# Side-chain requirements for a nanobody against a DUF393 protein

An isoleucine on a β-strand lay at the centre of the site examined here, on a DUF393 domain-containing protein from Alphaproteobacteria. All three complementarity-determining regions (CDRs) of the starting nanobody converged on it. The structures below were predicted, and every effect was calculated from the modelled interface rather than measured.

Target sequence: MTHAKIYYDGNCPICAKEIAFYKKNISGKSFNWININNCLQSDYEANLDFQKTKERFHIITLENEILIGVDAFIYLWRHTPKLRYFALIGKFPGIYHILLFFYEIFLFFRR

Starting nanobody: QVQLQESGGGLVQAGGSLRLSCAASGNITPKNPMGWYRQAPGKEREFVAAIAYRDYTNYADSVKGRFTISRDNAKNTVYLQMNSLKPEDTAVYYCASNLGKYWGQGTQVTVSS

Folding the sequences together gives this model.
């Protein structure tokens, strides 16, 4: 694997808009952007569940880590010049849990 | 470099239980997924179960409800509790980490009728 893999839901308008922002603001060749709605079976790692990628944001890093939800967003922020300080702040325990709370609210209203 | 050592395999009657263990050593963290694959004679190796960061788990459909994967991060050890075993679960079970980058040597599980 030569690039980290980003699994996103292109049929979710909010998700798609956010991903477009990251694509524009990150070095374009450092990530493999996989829209789960039009990807190949070969785009999935063997122990990654397709249904779970529809439920939450997933990233597989070059270090073969699976990052989900807020952890995945913090990873993207760390690689986004405009947002890298948010990545540092987001790991702070109180702030991390606030991010989790709002992410769970978003997931609830999304479906 | 990661080294994986499986244990706990053996012979068991159908309907019985076994618990597999996989101890990892080397450059591994709780963020790296660990899991189990199996290969029966004459078949391709297939995914069984995996556990990743924050206890994210995934199971093959054929083992859901019967197998449970768990992890002891202090020991870098992953467990596969296999209940309600069937003859078709007979295979060599391999521990794998880092999404199949590192593999153990395998442990035989045989389920007799």
């Amino acid at each position: 694997m030569t690039h980290a893999k980003i699994y996103y839901d292109g049929n979710c308008p909010i998700c798609a808009k956010e991903i477009a922002f990251y694509k524009k603001n990150i070095s374009g060749k450092s990530f493999n952007w996989i829209n789960i709605n039009n990807c190949l079976q070969s785009d999935y790692e063997a122990n990654l569940d397709f249904q779970k990628t529809k439920e939450r944001f997933h990233i597989i890093t070059l270090e073969n880590e699976i990052l989900i939800g807020v952890d995945a967003f913090i990873y993207l922020w760390r690689h986004t010049p405009k947002l890298r300080y948010f990545a540092l702040i987001g790991k702070f325990p109180g702030i991390y849990h606030i991010l989790l709370f709002f992410y769970e609210i978003f997931l609830f209203f999304r479906r | 470099q990661v080294q994986l050592q499986e244990s706990g395999g053996g012979l068991v009657q159908a309907g019985g239980s076994l618990r597999l263990s996989c101890a990892a050593s080397g450059n591994i963290t709780p963020k790296n997924p660990m899991g189990w694959y199996r290969q029966a004679p004459g078949k391709e190796r297939e995914f069984v179960a995996a556990i990743a960061y924050r206890d994210y788990t995934n199971y093959a459909d054929s083992v859901k409800g019967r197998f449970t994967i768990s992890r002891d991060n202090a020991k870098n050890t992953v467990y596969l509790q296999m209940n309600s075993l069937k003859p078709e679960d007979t295979a060599v079970y391999y521990c794998a980490s880092n999404l199949g980058k590192y593999w153990g040597q395998g442990t035989q599980v045989t389920v007799s009728s």

Numbering runs sequentially along each chain instead of following an antibody scheme, and residues belong to the nanobody unless assigned to the target. The central isoleucine, target Ile66, was initially met by the nanobody's Pro33, Ala52 and Leu99. Around it, the target offered a loop carrying Ala46 and Asn47, and helices carrying Lys52, Asp71 and Tyr96. A script chose the swaps and applied them to the current lead, the best design up to that point.

## 1. Pro33Ile and Asn98Gln

The first design combined Pro33Ile in CDR1 with Asn98Gln in CDR3. The proline had rested on target Ile66 and the asparagine on target Asn64.

Where these swaps were made, predicted affinity slipped, and the starting sequence remained the current lead. No reliable binding pose emerged. Proline restricts the backbone, so its removal may have loosened CDR1, although the longer glutamine could equally have been responsible.

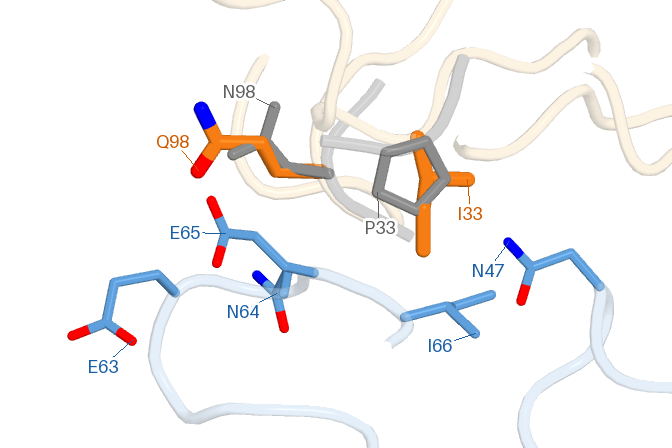
Pro33Ile and Asn98Gln near target Asn64 and Ile66, with old side chains in gray, new ones in orange and target residues in blue. The close-ups each come from a single predicted structure, whose polar contacts are dashed; some don't hold up in repeat predictions, and the text doesn't count them.

## 2. Asn58Ser and Leu99Phe

Asn58Ser shortened a CDR2 residue that hydrogen-bonded to the backbone of target Asn47. Leu99Phe enlarged a CDR3 residue lying against target Glu45, Ile60, Asn64 and Ile66.

The substitutions reduced predicted affinity for the target and were discarded. The complex could not be modelled with confidence. Serine may have fallen short of the backbone, or the rigid ring may have fitted poorly in the leucine's place.

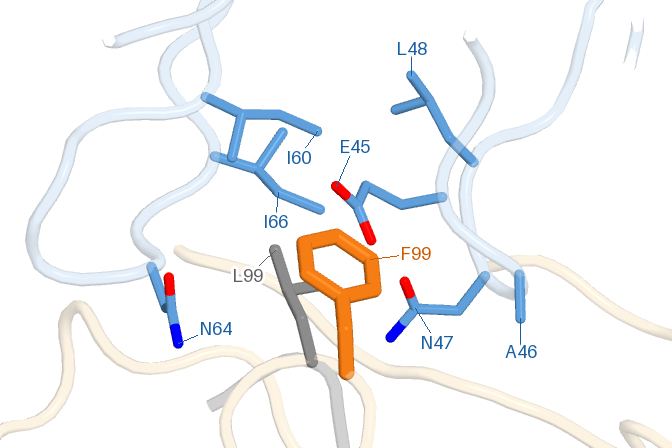
Leu99Phe laid onto the earlier pose, among target Glu45, Ile60, Asn64 and Ile66.

## 3. Ala50Gly and Tyr53Trp

Within CDR2, Ala50Gly removed a methyl group that touched target Asn47, and Tyr53Trp enlarged a ring that only grazed target Ile66, Leu67 and Asp71.

The pair made modelled binding weaker and was not kept. The nanobody's placement was too uncertain to assign contacts. Added flexibility from glycine and added bulk from tryptophan were both plausible causes.

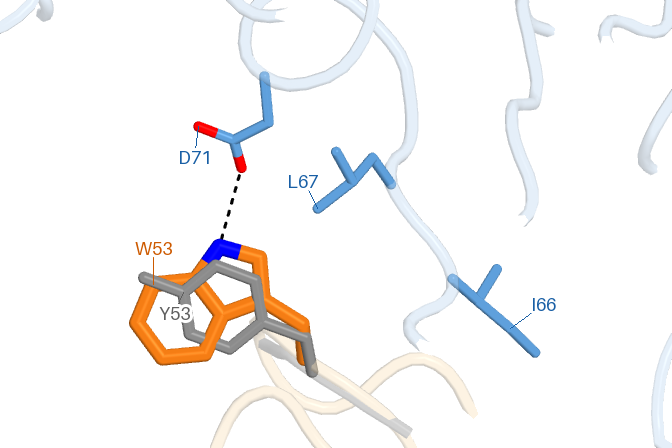
Tyr53Trp beside target Ile66, Leu67 and Asp71.

## 4. Pro30Ser and Ala52Tyr

Pro30Ser altered a CDR1 residue with no persistent target contact, while Ala52Tyr put an aromatic ring where a CDR2 methyl group had met target Ile66.

Computed affinity went down, leaving the current lead unchanged. Without a dependable pose, contacts could not explain the decline, and this design alone could not show which swap caused it.

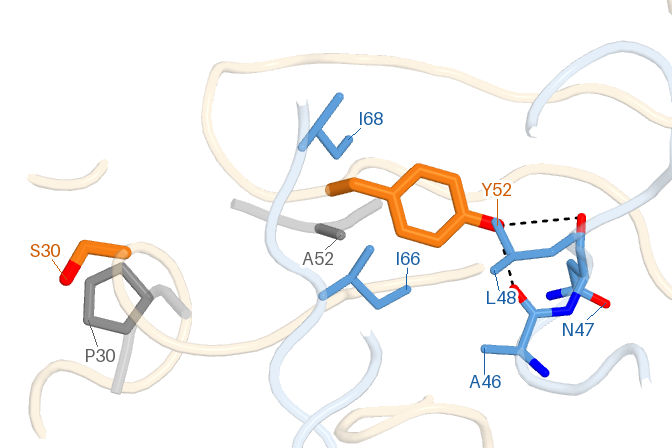
Ala52Tyr and Pro30Ser, with target Ala46, Leu48, Ile66 and Ile68.

## 5. Ala50Ser and Ala52Leu

Ala50Ser and Ala52Leu replaced the CDR2 alanines that touched target Asn47 and Ile66, respectively.

With both in place, predicted affinity climbed sharply, and this design became the current lead. Ser50 stayed against target Asn47 and added a hydrogen bond to it, while Leu52 lay on target Ile66. Framework Phe47 lost contact with target Asn47, as did Leu99 with target Glu45. A polar partner for the asparagine, fuller burial of the isoleucine, or both could have produced the gain.

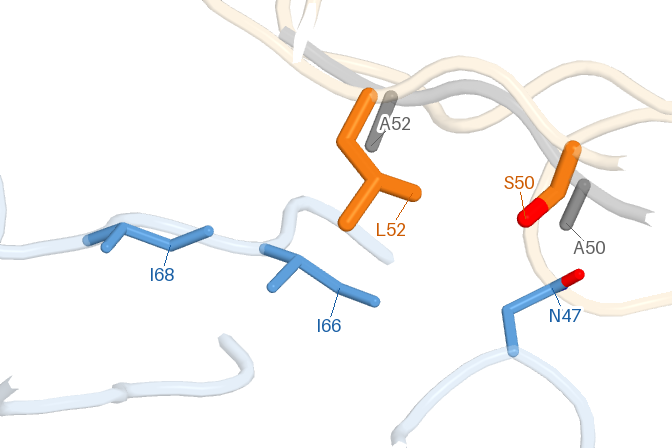
Ala52Leu and Ala50Ser facing target Asn47, Ile66 and Ile68.

## 6. Thr29Lys and Arg54Tyr

Thr29Lys changed a CDR1 position lacking any stable target contact. Arg54Tyr replaced a CDR2 arginine that formed a salt bridge with target Asp71 and both touched and hydrogen-bonded to target Tyr96.

These swaps greatly reduced expected affinity and were dropped. No trustworthy pose was obtained. Neutral tyrosine cannot form a salt bridge, which made the lost charge pairing a likely contributor.

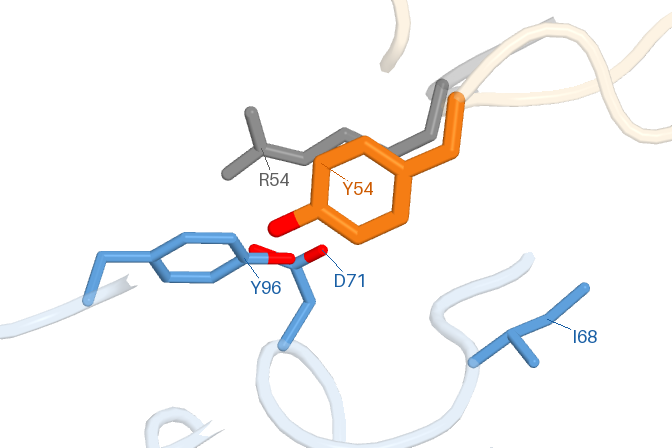
Arg54Tyr superimposed on the earlier pose, near target Ile68, Asp71 and Tyr96.

## 7. Lys31Asn and Thr57Gln

Lys31Asn removed a CDR1 lysine lying along target Glu65. Thr57Gln changed a CDR2 residue whose backbone hydrogen-bonded to target Lys52.

Together they made predicted binding much weaker, so the current lead stood. The new interface could not be defined. Losing a positive charge beside the glutamate may have mattered, while any effect of glutamine on the backbone bond would probably have come through loop shape.

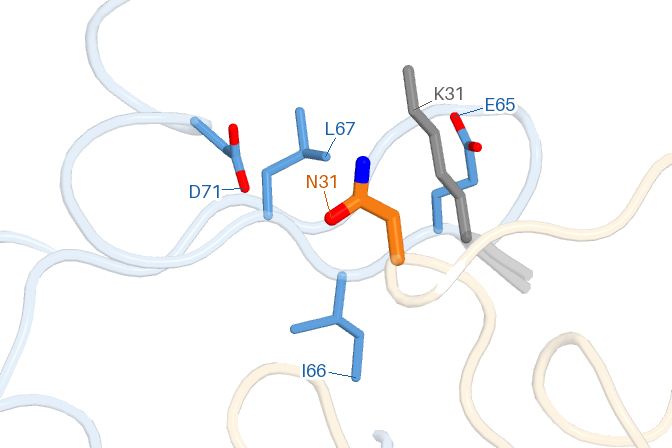
Lys31Asn alongside target Glu65, Ile66 and Leu67.

## 8. Asn32Arg and Arg54Val

Asn32Arg lengthened a CDR1 residue that hydrogen-bonded to the backbone of target Glu63. Arg54Val removed the partner of target Asp71 and Tyr96.

The calculation registered a steep fall in affinity, and the design was set aside. It had no well-defined pose. An arginine near the target's glutamates evidently did not compensate for the one removed, and may itself have disrupted a short backbone contact.

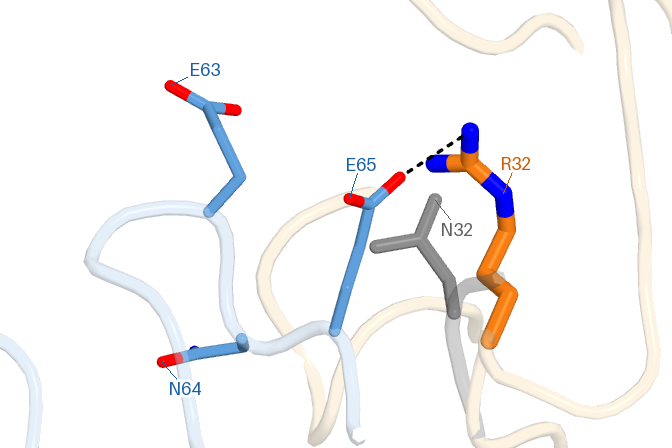
Asn32Arg next to target Glu63, Asn64 and Glu65.

## 9. Asn32Phe and Arg54Ser

Asn32Phe and Arg54Ser again changed the residues bonded to target Glu63 and to target Asp71 and Tyr96.

Where this pair was introduced, modelled affinity dropped far below that of the current lead, and no convincing complex formed. Phenylalanine's side chain cannot replace the amide's hydrogen bond, and serine lacks arginine's reach and charge, so both polar attachments were probably compromised.

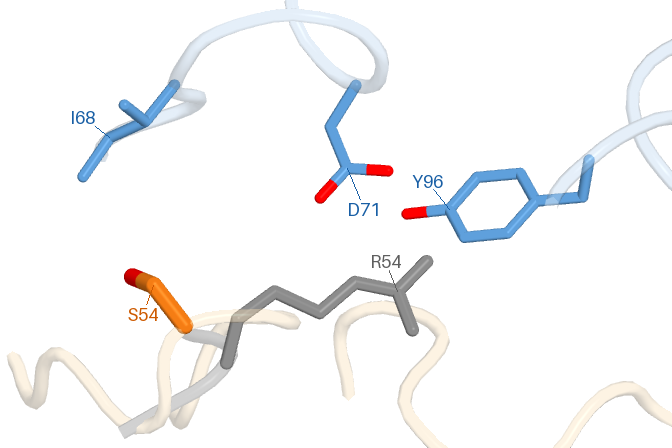
Arg54Ser with target Ile68, Asp71 and Tyr96.

## 10. Thr57Tyr and Asn58Tyr

Thr57Tyr and Asn58Tyr placed adjacent rings in CDR2. In the current lead, Asn58 and the Thr57 backbone both hydrogen-bonded to target Lys52, and Asn58 also bonded to the backbone of target Asn47.

The substitutions markedly reduced predicted affinity and were rejected. Tyr57 made no lasting contact, while Tyr58 leaned on target Lys52 and hydrogen-bonded to target His58. Tyr53 gained bonds to target Asp71 and the target Ile68 backbone, and Phe47 returned to target Asn47. However, Ser50 and Leu99 no longer packed against that asparagine, nor Arg54 against target Tyr96. The new contacts apparently counted for less than those they displaced.

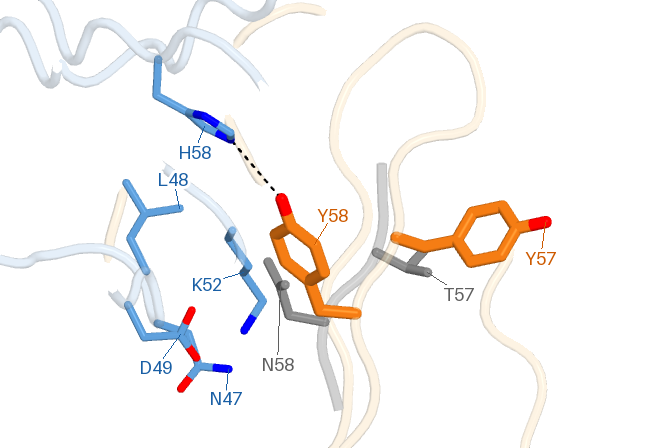
Asn58Tyr and Thr57Tyr near target Asn47, Lys52 and His58.

## 11. Ser50Asn and Arg54Asn

Ser50Asn enlarged the serine bonded to target Asn47, and Arg54Asn shortened the side chain reaching target Asp71 and Tyr96.

These swaps made computed binding far weaker, and neither was retained. The pose was unresolved. Asparagine offers hydrogen bonds but no charge, so polarity alone may have been insufficient at position 54; crowding at position 50 was also possible.

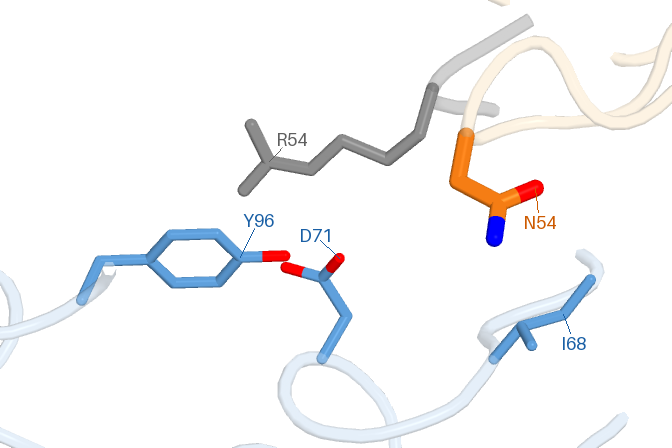
Arg54Asn overlaid on the earlier pose, beside target Asp71 and Tyr96.

## 12. Asn32Gln and Leu99Ile

Asn32Gln added a methylene to the residue bonded to the target Glu63 backbone. Leu99Ile moved the branch point of a side chain touching target Asn47, Asn64 and Ile66.

Predicted affinity was down by a wide margin, and the current lead was kept. No credible pose was found. Because both swaps preserved chemical character, the loss suggested that exact length or shape mattered at one or both positions.

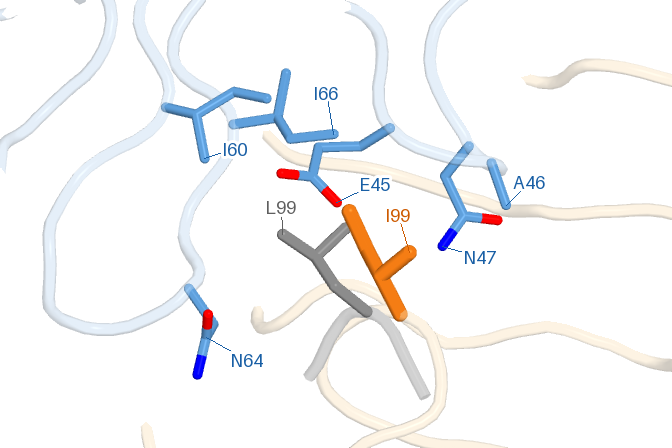
Leu99Ile placed on the earlier pose, among target Asn47, Asn64 and Ile66.

## 13. Lys31Arg and Leu99Val

Lys31Arg kept a positive charge at the position beside target Glu65, while Leu99Val trimmed the residue resting on target Asn47, Asn64 and Ile66.

With these swaps, expected affinity fell heavily, and the design was discarded. Its contacts could not be established. Valine, like isoleucine, branches close to the backbone and may have missed surfaces that leucine reached, though the arginine could also have contributed.

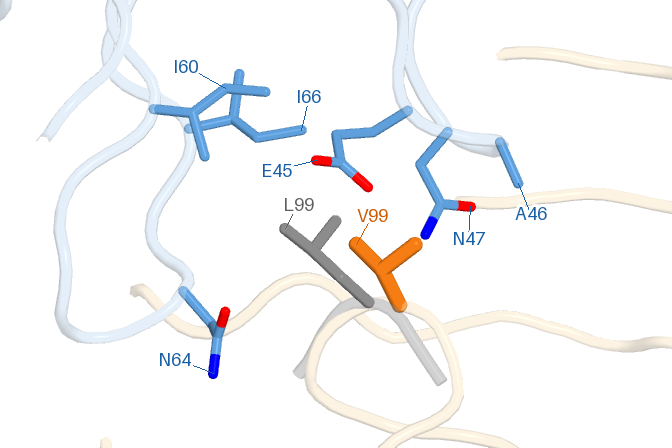
Leu99Val mapped onto the earlier pose, with target Asn47, Asn64 and Ile66.

## 14. Arg54His and Asn58His

Arg54His replaced the partner of target Asp71 and Tyr96, and Asn58His replaced that of target Lys52 and the target Asn47 backbone.

The histidines strongly reduced modelled affinity and were not carried forward. His54 touched target Ile68 and His58 touched target Asn47, without the former polar bonds. Thr57 lost its bond to target Lys52, and Ser50 and Leu99 their packing against target Asn47. Lys31 gained contacts with target Ile66 and Leu67, and Tyr53 bonded to the target Ile68 backbone, but these seemingly could not replace the salt bridge and hydrogen bonds.

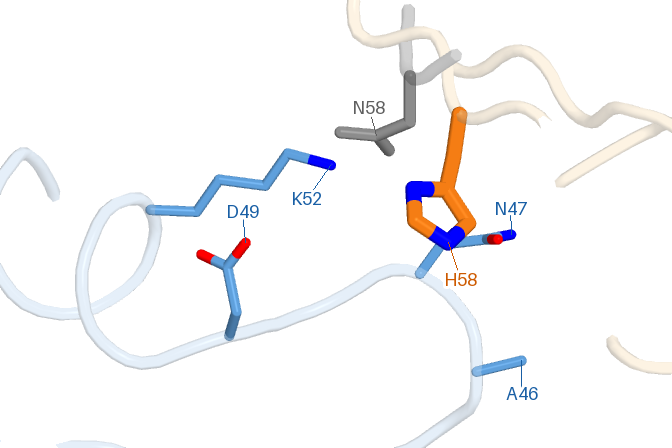
Asn58His near target Asn47, Asp49 and Lys52.

## 15. Pro33Leu and Arg54Ala

Pro33Leu exchanged the proline on target Ile66 for a more flexible residue. Arg54Ala cut the side chain engaging target Asp71 and Tyr96 back to a methyl group.

The combination made predicted binding much weaker and was abandoned. The nanobody could not be placed reliably. Loss of the salt bridge was again a reasonable explanation, perhaps compounded by a change in CDR1 shape.

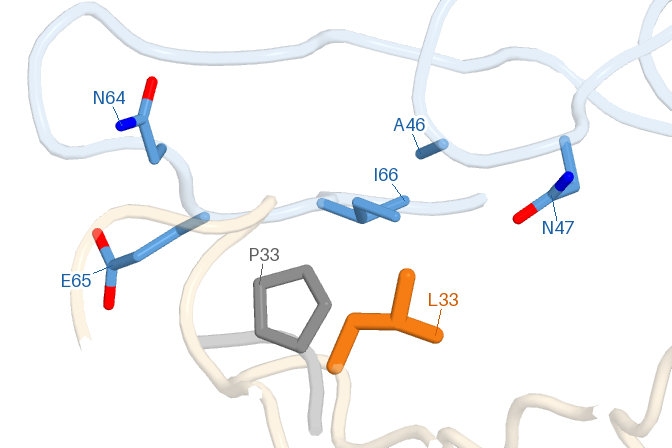
Pro33Leu beside target Asn64, Glu65 and Ile66.

## 16. Ser50Ala and Leu52Tyr

Ser50Ala removed the hydroxyl bonded to target Asn47, restoring the original alanine. Leu52Tyr replaced the leucine on target Ile66.

Computed affinity went up, and this design became the current lead. Ala50 had no consistent contact, but Tyr52 lay against target Leu48, Ile66 and Ile68 and hydrogen-bonded to the backbone of target Ala46. Lys31 gained a backbone-to-backbone bond with target Ile66, and Phe47 regained target Asn47 as Leu99 left it. Asn58 now touched target Lys52 without bonding to it. Tyrosine probably suited the site because its ring covered a hydrophobic patch while its hydroxyl found a polar partner at the edge.

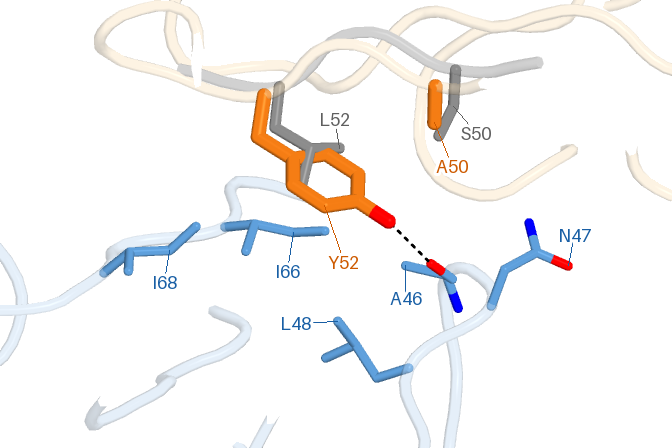
Leu52Tyr and Ser50Ala with target Ala46, Leu48, Ile66 and Ile68.

## 17. Asn58Met and Leu99Arg

Asn58Met replaced the residue that bonded to the target Asn47 backbone and touched target Lys52. Leu99Arg introduced a charge where leucine met target Ala46, Asn64 and Ile66.

Where these swaps were made, predicted affinity fell steeply, so both were rejected. No secure pose remained. Methionine cannot reproduce the amide's hydrogen bond, and burying arginine against nonpolar residues is costly; either could have accounted for the loss.

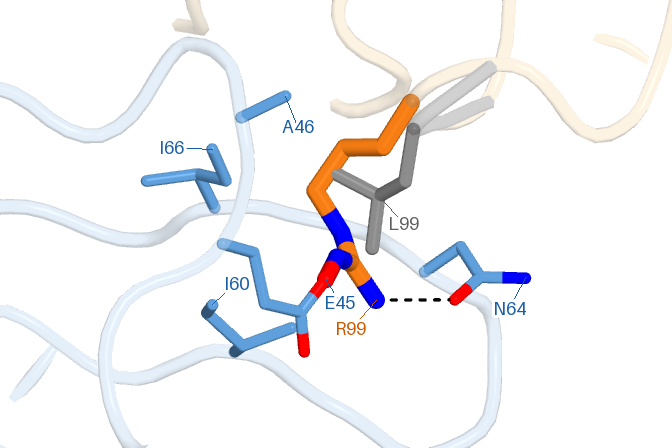
Leu99Arg among target Ala46, Ile60, Asn64 and Ile66.

## The resulting nanobody and the target's preferences

Design 16 was the best overall, with predicted binding far stronger than at the start and an interface modelled with moderate confidence.

Final nanobody: QVQLQESGGGLVQAGGSLRLSCAASGNITPKNPMGWYRQAPGKEREFVAAIYYRDYTNYADSVKGRFTISRDNAKNTVYLQMNSLKPEDTAVYYCASNLGKYWGQGTQVTVSS

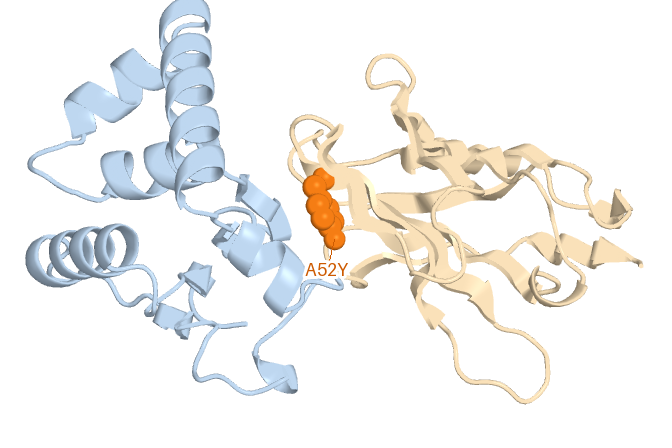
The final complex, with the target in pale blue, the nanobody in pale orange and the side chain differing from the start as orange spheres.

Because position 50 had reverted, the only net change was Ala52Tyr, which therefore accounted for the overall predicted gain. Design 4 had carried the same tyrosine and differed from the final sequence only by Pro30Ser. Its poorer result thus implicated the loss of Pro30, which may have shaped CDR1 without steadily touching the target.

Above all, the predictions favored tyrosine at position 52, with its ring over target Leu48, Ile66 and Ile68 and its hydroxyl at the target Ala46 backbone. Alongside it, alanine sufficed at position 50. Less firmly, since the evidence came from paired swaps, they favored a long, positive arginine at 54 for target Asp71 and Tyr96, leucine at 99 against target Asn64 and Ile66, and short asparagine amides at 32 and 58 for the target's loop backbones. They argued against replacing the prolines at 30 and 33, removing the charge at 54, reshaping or charging the side chain at 99, and trading the hydrogen bonds of CDR2 for bulk.